# Side-chain replacements in a minibinder against a TIGR04255 family protein

The surface covered by the starting binder was an exposed β-strand, the turn after it and the strand running back alongside. It offered free backbone groups for hydrogen bonding and a row of aliphatic side chains, with charged residues toward one end. The target was a TIGR04255 family protein from Gammaproteobacteria, and the binder was an 83-residue miniprotein. All structures and binding effects described here were computed, and none was measured.

Target sequence: MPFEPVSRVKFRKNPLVEVVCQLAFFSTVDEIVNGQHLIKLHDLVKEELPLFKKAKSVSLHVNADTQTVSNIEKPVFEFSSLDESIKVVLEPDSLSCVTTAYESKEKFFGTLFKVYDALDKLDLLVPYKRVGLRYRDVIQRSALGDAYINADWSRLLKEPLVAILQQQELVNNLLGSQSNFTLALESIHKNAKMNATYGIINSNQNNEKCFLIDSDFYIEGVIKNDSARKFLDDANIKARDFFRWCIKPELFDALNPEPLE

Starting binder sequence: MSDDNEATLRSLLVLEEDDDGTKRNRARIFSETSSGFKFADIVFDADGNITETSGGYYKSESFLNHVKIALPVIRRIFKEMSN

In silico complex, binder last:
């Protein structure tokens, strides 16, 4: 505990917009992004992840008064499926799997660990310092049906998540809101934690006010692969239980749930 | 306050190609704020000209000004990545 265990369902109106898993390496491995190793790695995984892209993550520090920019860069390499629904991201200090079209944990973790196994064959693996699994759920009332377009958030979400929205003096002037809390999840692992971030966000498509529930399950320390896989399976279950804890029965029904076999 | 004139922009710069092999250098830029919705997606050709723009520029003149100031650095980085 926390969160009461619930059965697996598939929501026909799935609010899950992004899932990210990160395996952060204990140390930076410059050899992992060596050009010859990247070619070999891609050859090992190209049946599932044929698209390869070179990228850089860049933090840009802008001063408009002086018209100056400074930056910090980090190489990023992406291996993607043909439809680009899922990608594995390799950096000198981490391996990540990202999807915006989540189907199942079996496909998602299967894709990540195919690339992990390829790195293992190339003798490039090191222990982890952090393992994280992050779910981003976005509740968009217009997507639930016409009956919900103007529904009060307190009908859809558990009271602690919407308390600021119940303040009549504030609600009509709120342009955005973000809150978070961190929980110990010792039932999974003595060092396991979850950080939840939640609040009102605007839709990029139509500027509709939506509700974000962003949960990040993680462990830190010296972590071996068997422990990481067990944690990810347990975290996936807790993520399901947590989301169900966040939503009221009316929202659960509105998302059109179907039992998974 | 003068702090509104300083910003940290997070970006992912990606070398892409169209189906015909035409270079498309994509910059996905966002600002880390509590709102989380200031976002720009900009495509550059091989010469550094902007050919596409999209994303949520939701009425933030300061965000757009910061992006504009950063464009020369972004173009330089793409040039270095292409070598």
């Amino acid at each position: 505990m926390p969160f009461e265990p619930v059965s697996r369902v598939k929501f026909r109106k799935n609010p899950l917009v992004e899932v990210v898993c990160q395996l952060a390496f204990f140390s930076t491995v410059d050899e992992i992004v060596n050009g010859q190793h990247l070619i070999k790695l891609h050859d090992l995984v190209k049946e599932e992840l044929p698209l390869f892209k070179k990228a850089k993550s860049v933090s840009l520090h802008v001063n408009a008064d002086t018209q100056t920019v400074s930056n910090i860069e980090k190489p990023v390499f992406e291996f993607s499926s043909l439809d680009e629904s899922i990608k594995v991201v390799l950096e000198p200090d981490s391996l990540s799997c990202v999807t915006t079209a989540y189907e199942s944990k079996e496909k998602f973790f299967g894709t990540l660990f195919k690339v992990y196994d390829a790195l293992d064959k190339l003798d490039l693996l090191v222990p982890y310092k952090r393992v994280g699994l992050r779910y981003r759920d976005v509740i968009q009332r217009s997507a639930l049906g016409d009956a919900y377009i103007n529904a009060d958030w307190s009908r859809l979400l558990k009271e602690p998540l919407v308390a600021i929205l119940q303040q009549q003096e504030l609600v009509n002037n709120l342009l955005g809101s973000q809150s978070n809390f961190t929980l110990a999840l010792e039932s999974i692992h003595k060092n396991a934690k979850m950080n939840a971030t939640y609040g009102i966000i605007n839709s990029n498509q139509n500027n509709e006010k939506c509700f974000l529930i962003d949960s990040d399950f993680y462990i830190e320390g010296v972590i071996k692969n068997d422990s990481a896989r067990k944690f990810l399976d347990d975290a996936n279950i807790k993520a399901r239980d947590f989301f169900r804890w966040c939503i009221k029965p009316e929202l659960f029904d509105a998302l059109n749930p179907e039992p998974l076999e | 306050m003068s702090d509104d004139n300083e910003a940290t922009l997070r970006s992912l710069l990606v070398l892409e190609e169209d189906d015909d092999g035409t270079k498309r250098n994509r910059a996905r830029i966002f600002s880390e704020t509590s709102s989380g919705f200031k976002f720009a997606d900009i495509v550059f050709d091989a010469d550094g000209n902007i050919t596409e723009t999209s994303g949520g520029y939701y009425k933030s003149e300061s965000f757009l000004n910061h992006v504009k100031i950063a464009l020369p650095v972004i173009r330089r980085i793409f040039k270095e990545m292409s070598n």

The binder's first strand and the loop before it paired with the target backbone from K54 to A64. Its helix lay against the target's V58, L60, V62 and V69. Each mutant was made from the running best, initially this design, and compared with it. All replacements were in the binder.

## 1. E16->R and A70->V

With E16->R and A70->V, predicted affinity fell sharply. In the first strand, E16 had formed a salt bridge with target K53, while helix residue A70 had grazed target L60, V62 and V69. The mutant could not be placed reliably. Arginine may have repelled the lysine, or valine may have crowded the helix against the target.

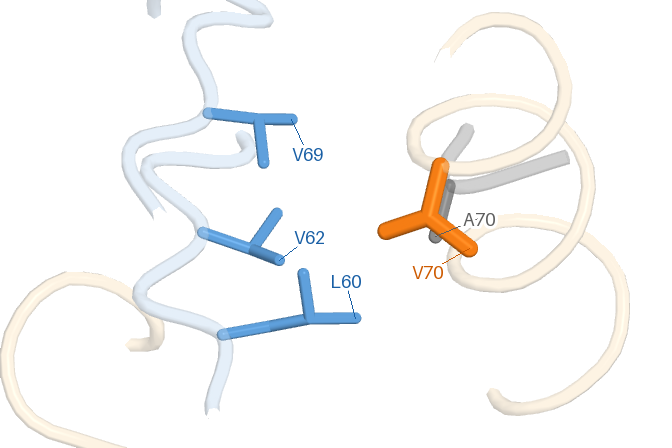
A70->V beside target L60, V62 and V69, with the old side chain gray, the new one orange and target residues blue. Each close-up shows one of several predicted models, with close polar atoms joined by dashes; the text goes by what most predictions agree on, which may be fewer bonds.

## 2. V14->E and F37->M

The replacements V14->E and F37->M left predicted affinity essentially unchanged and were not kept. Strand residue V14 had rested against target K53 and A55, whereas glutamate sat near the like charge of target E78. Binder L15 also lost its backbone bond to target K54, and loop position 37 had no lasting contact before or after. The contacts do not explain why these losses were tolerated.

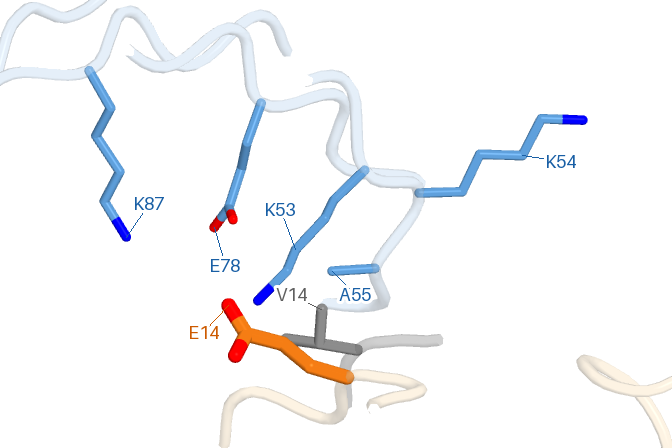
V14->E with target K53, K54, A55, E78 and K87.

## 3. F37->V and Y58->F

Predicted binding held steady after F37->V and Y58->F, so the starting design remained the running best. Position 37 again made no stable contact. Loop residue Y58 had only brushed target S203 and N207, so phenylalanine, which made no lasting contact, probably gave up little.

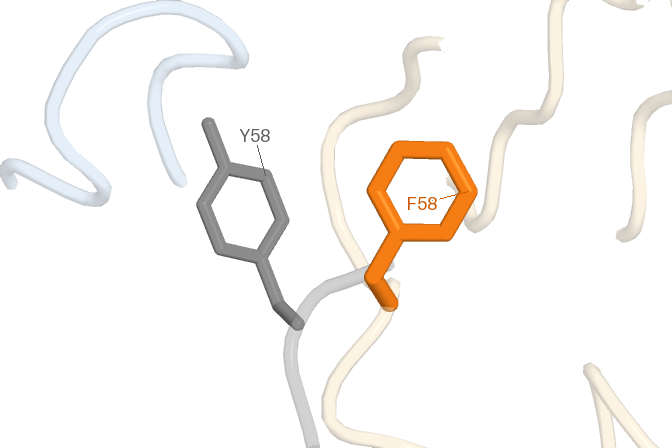
Y58->F, with the old binder laid onto the new pose and no target residue near enough to draw.

## 4. L9->Q and L12->A

Together, L9->Q and L12->A were predicted to diminish binding greatly. Both leucines lay in the pairing strand, L9 against target L60 and V62, and L12 against target A55 and V76. No dependable bound arrangement emerged. A polar amide and a short methyl group probably supplied too little hydrophobic surface, although their effects could not be separated.

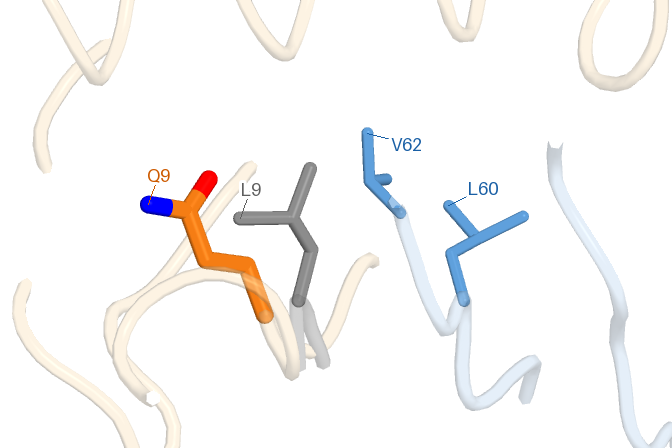
L9->Q, laid onto the earlier design's pose, with target L60 and V62.

## 5. R76->G and M81->Q

The helix replacements R76->G and M81->Q caused a large decrease in predicted affinity. R76 had only skimmed target N71, but M81 had lain against target A55 and K56. The mutant's position on the target was uncertain. Glycine may have destabilized the helix, and glutamine may have been a poor substitute for methionine's nonpolar contact.

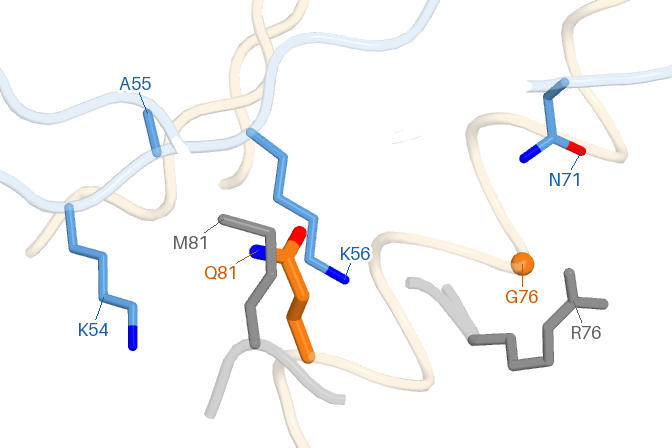
M81->Q and R76->G with target K54, A55, K56 and N71.

## 6. L12->I and L13->I

With L12->I and L13->I, the modelled interface deteriorated severely. I13 kept the leucine's contacts, but I12 left target A55 and V76 for S57. Along the same strand, S11 lost its side-chain bond to target V58, V14 its contact with target A55, and L15 its backbone bond to target K54. New salt bridges from the helix to target E73 and K56 did not compensate. Branching closer to the backbone may have disturbed the fit of this stretch.

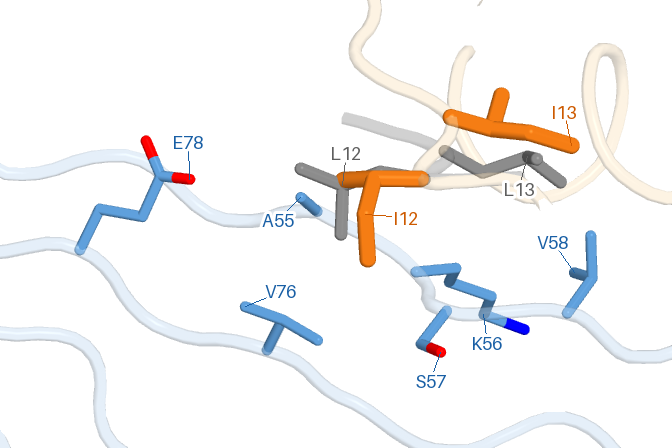
L12->I and L13->I with target A55, K56, S57, V58, V76 and E78.

## 7. S11->V and V73->D

Predicted affinity decreased with S11->V and V73->D. In the strand, valine kept the backbone pairing and touched target L60, but lacked the hydroxyl that had bonded to the backbone of target V58. Binder L9 lost its packing against target L60. In the helix, aspartate still met target V69 but no longer N71, and a charge beside this nonpolar surface was probably costly. New contacts from binder Y57 to target N202 and S203 did not make up the difference.

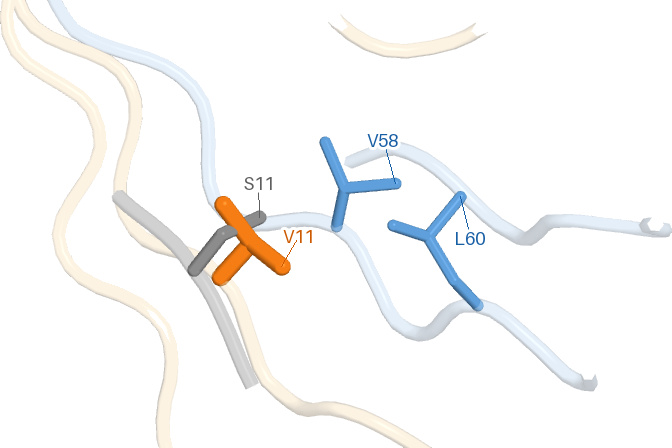
S11->V with target V58 and L60.

## 8. L9->I and F37->P

Predicted affinity increased with L9->I and F37->P, and this mutant became the running best. I9 retained the backbone bond and packing with target L60 but gave up V62. P37 lightly touched target R136, and helix residue H66 gained contact with target A64. Isoleucine favors strands and proline stiffens loops, so either could have helped hold the binding conformation.

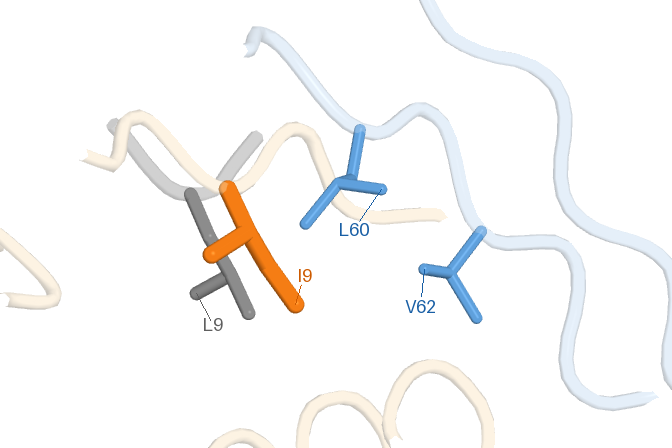
L9->I with target L60 and V62.

## 9. I77->W and E80->Y

Introducing I77->W and E80->Y made predicted affinity fall steeply. On the helix, I77 had fitted against target V58 and E73, while E80 had sat near that same acidic E73. Although tyrosine removed the like charge, the mutant found no convincing placement. The aromatic rings may have been too bulky for this face of the helix.

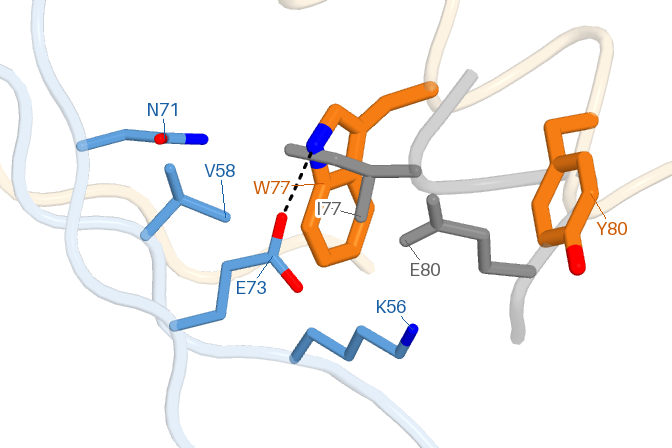
I77->W and E80->Y with target K56, V58, N71 and E73.

## 10. T8->Y and E16->L

The pair T8->Y and E16->L was predicted to diminish binding markedly. Strand residue T8 had touched and hydrogen-bonded to target H61, and E16 had paired with target K53. No reliable complex was obtained. Leucine cannot form a salt bridge, and tyrosine carries its hydroxyl much farther out than threonine. As in mutant 1, losing E16 was a plausible cause, but it was not tested alone.

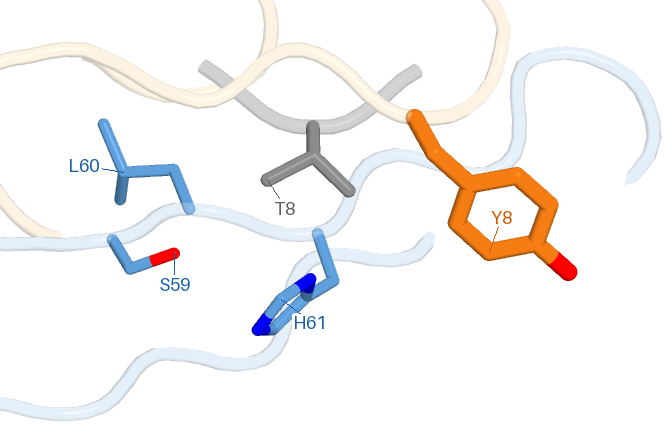
T8->Y, laid onto the earlier design's pose, with target S59, L60 and H61.

## 11. N5->S and S35->G

The loop replacements N5->S and S35->G were predicted to boost binding, and both were carried forward. S5 kept the backbone bond to target A64 but lost asparagine's contacts with target D65, and L15 lost its bond to target K54. Where S35 had been in marginal contact around target I201, the G35 backbone bonded to target R136. Nearby, the S34 backbone bonded to target R134 and P37 settled against target L212. Glycine's conformational freedom may have let this loop seat itself, though a contribution from S5 could not be excluded.

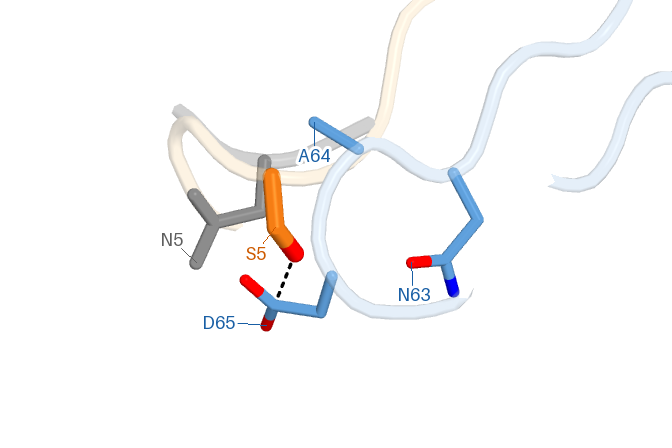
N5->S, with the old binder laid onto the new pose, beside target N63, A64 and D65.

## 12. F39->L and A40->S

After F39->L and A40->S in the third strand, the modelled interface deteriorated. Leucine preserved the backbone hydrogen bond to target N204 but not the ring's packing against it, while position 40 stayed at the fringe of that residue. The bond from binder S34 to target R134 also disappeared. The aromatic ring may have helped brace the neighboring loop.

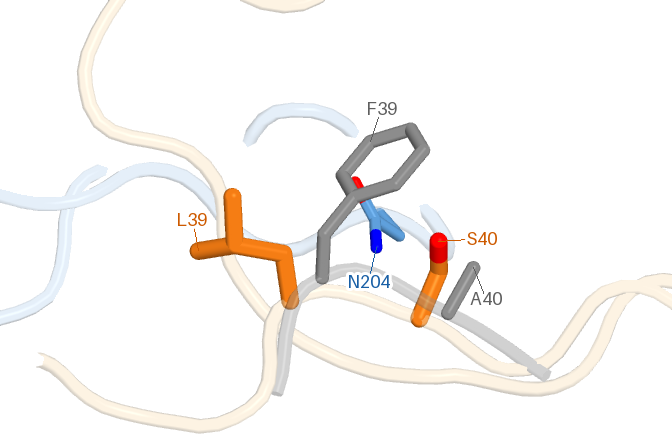
F39->L and A40->S with target N204.

## 13. I9->L and Y58->F

Predicted affinity fell with I9->L and Y58->F. Leucine regained contact with target V62. In the running best, however, Y58 now lay along target N202, S203 and N204, bonding to N202 through its backbone and to target N207 through its side chain. Phenylalanine held none of these contacts, and S34 again lost target R134. The same replacement had been tolerated in mutant 3, suggesting that the hydroxyl mattered once this loop was engaged, although the reversion at position 9 may also have contributed.

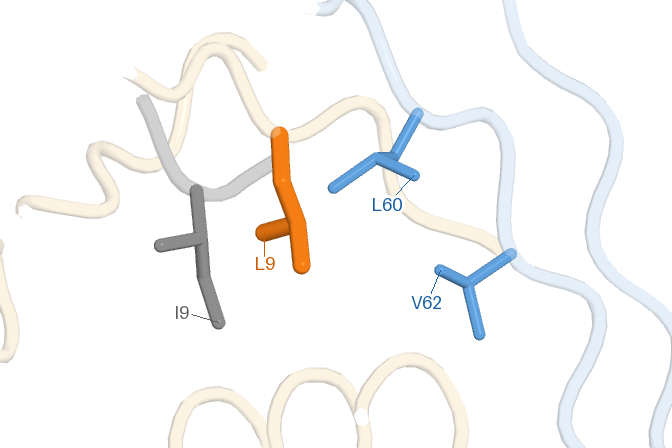
I9->L with target L60 and V62.

## 14. F39->I and Y58->W

Combining F39->I with Y58->W decreased predicted affinity. Neither new residue stayed in touch with the target segment around N204, which both predecessors had held. Binder S34, P37 and G56 also lost their contacts with target R134, L212 and N204, respectively, although L15 recovered its bond to target K54. Hydrophobic bulk alone was apparently insufficient on this polar surface.

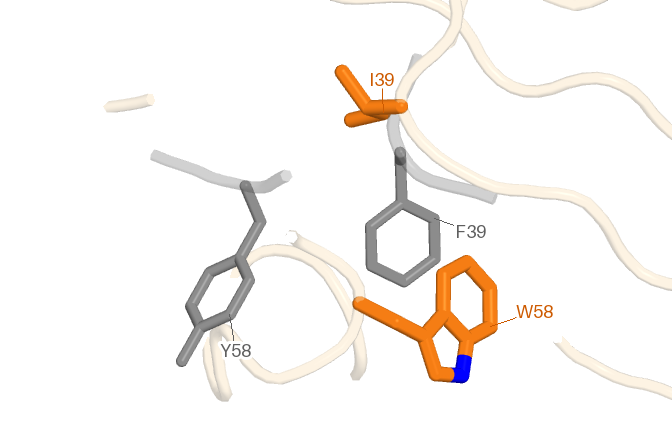
Y58->W and F39->I, with the old binder laid onto the new pose and no target residue near enough to draw.

## 15. Y58->S and I69->Q

With Y58->S and I69->Q, the modelled interface deteriorated. Serine lost the tyrosine's contacts, suggesting that a hydroxyl without the ring's reach was not enough, and the bond from S34 to target R134 went too. On the helix, glutamine still met target V62 and A64 but not Q67, so either replacement could have been responsible.

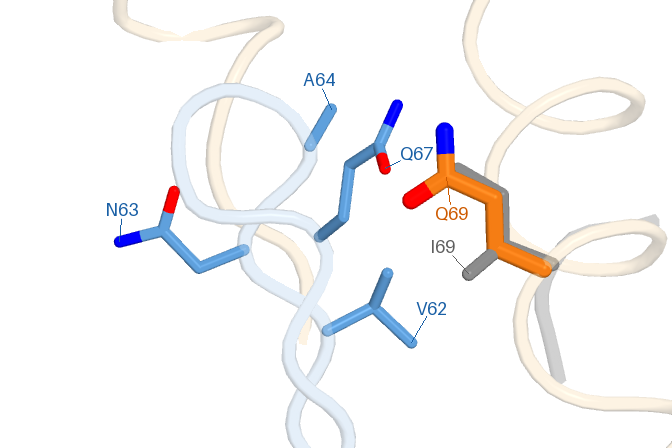
I69->Q, with the old binder laid onto the new pose, beside target V62, N63, A64 and Q67.

## The final design and the target's preferences

Mutant 11 was the overall best, carrying N5->S, L9->I, S35->G and F37->P. Its predicted affinity exceeded that of the starting design, and its interface was modelled with confidence.

Final binder sequence: MSDDSEATIRSLLVLEEDDDGTKRNRARIFSETSGGPKFADIVFDADGNITETSGGYYKSESFLNHVKIALPVIRRIFKEMSN

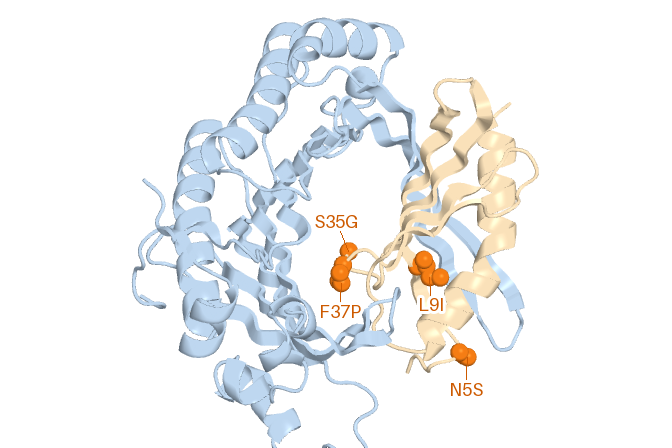
The final complex, with the target pale blue, the binder pale orange and side chains that differ from the start as orange spheres.

Because replacements came in pairs, the preferences of individual positions remain inferences. The predictions favored a binder strand paired with the target's exposed edge, with small hydroxyl residues at 8 and 11, isoleucine at 9, leucines at 12 and 13, and an acid at 16 facing target K53. On the helix, they favored moderately sized nonpolar residues at 69, 73, 77 and 81.

At the adjoining surface, the predictions favored G35 and P37 in the binder loop facing target R134, R136 and L212, with F39 and Y58 against the target segment from N202 to N207. They disfavored mutants that removed the acid at 16, made nonpolar contacts polar, put glycine or large rings into the helix, or replaced F39 or Y58 once those residues were engaged.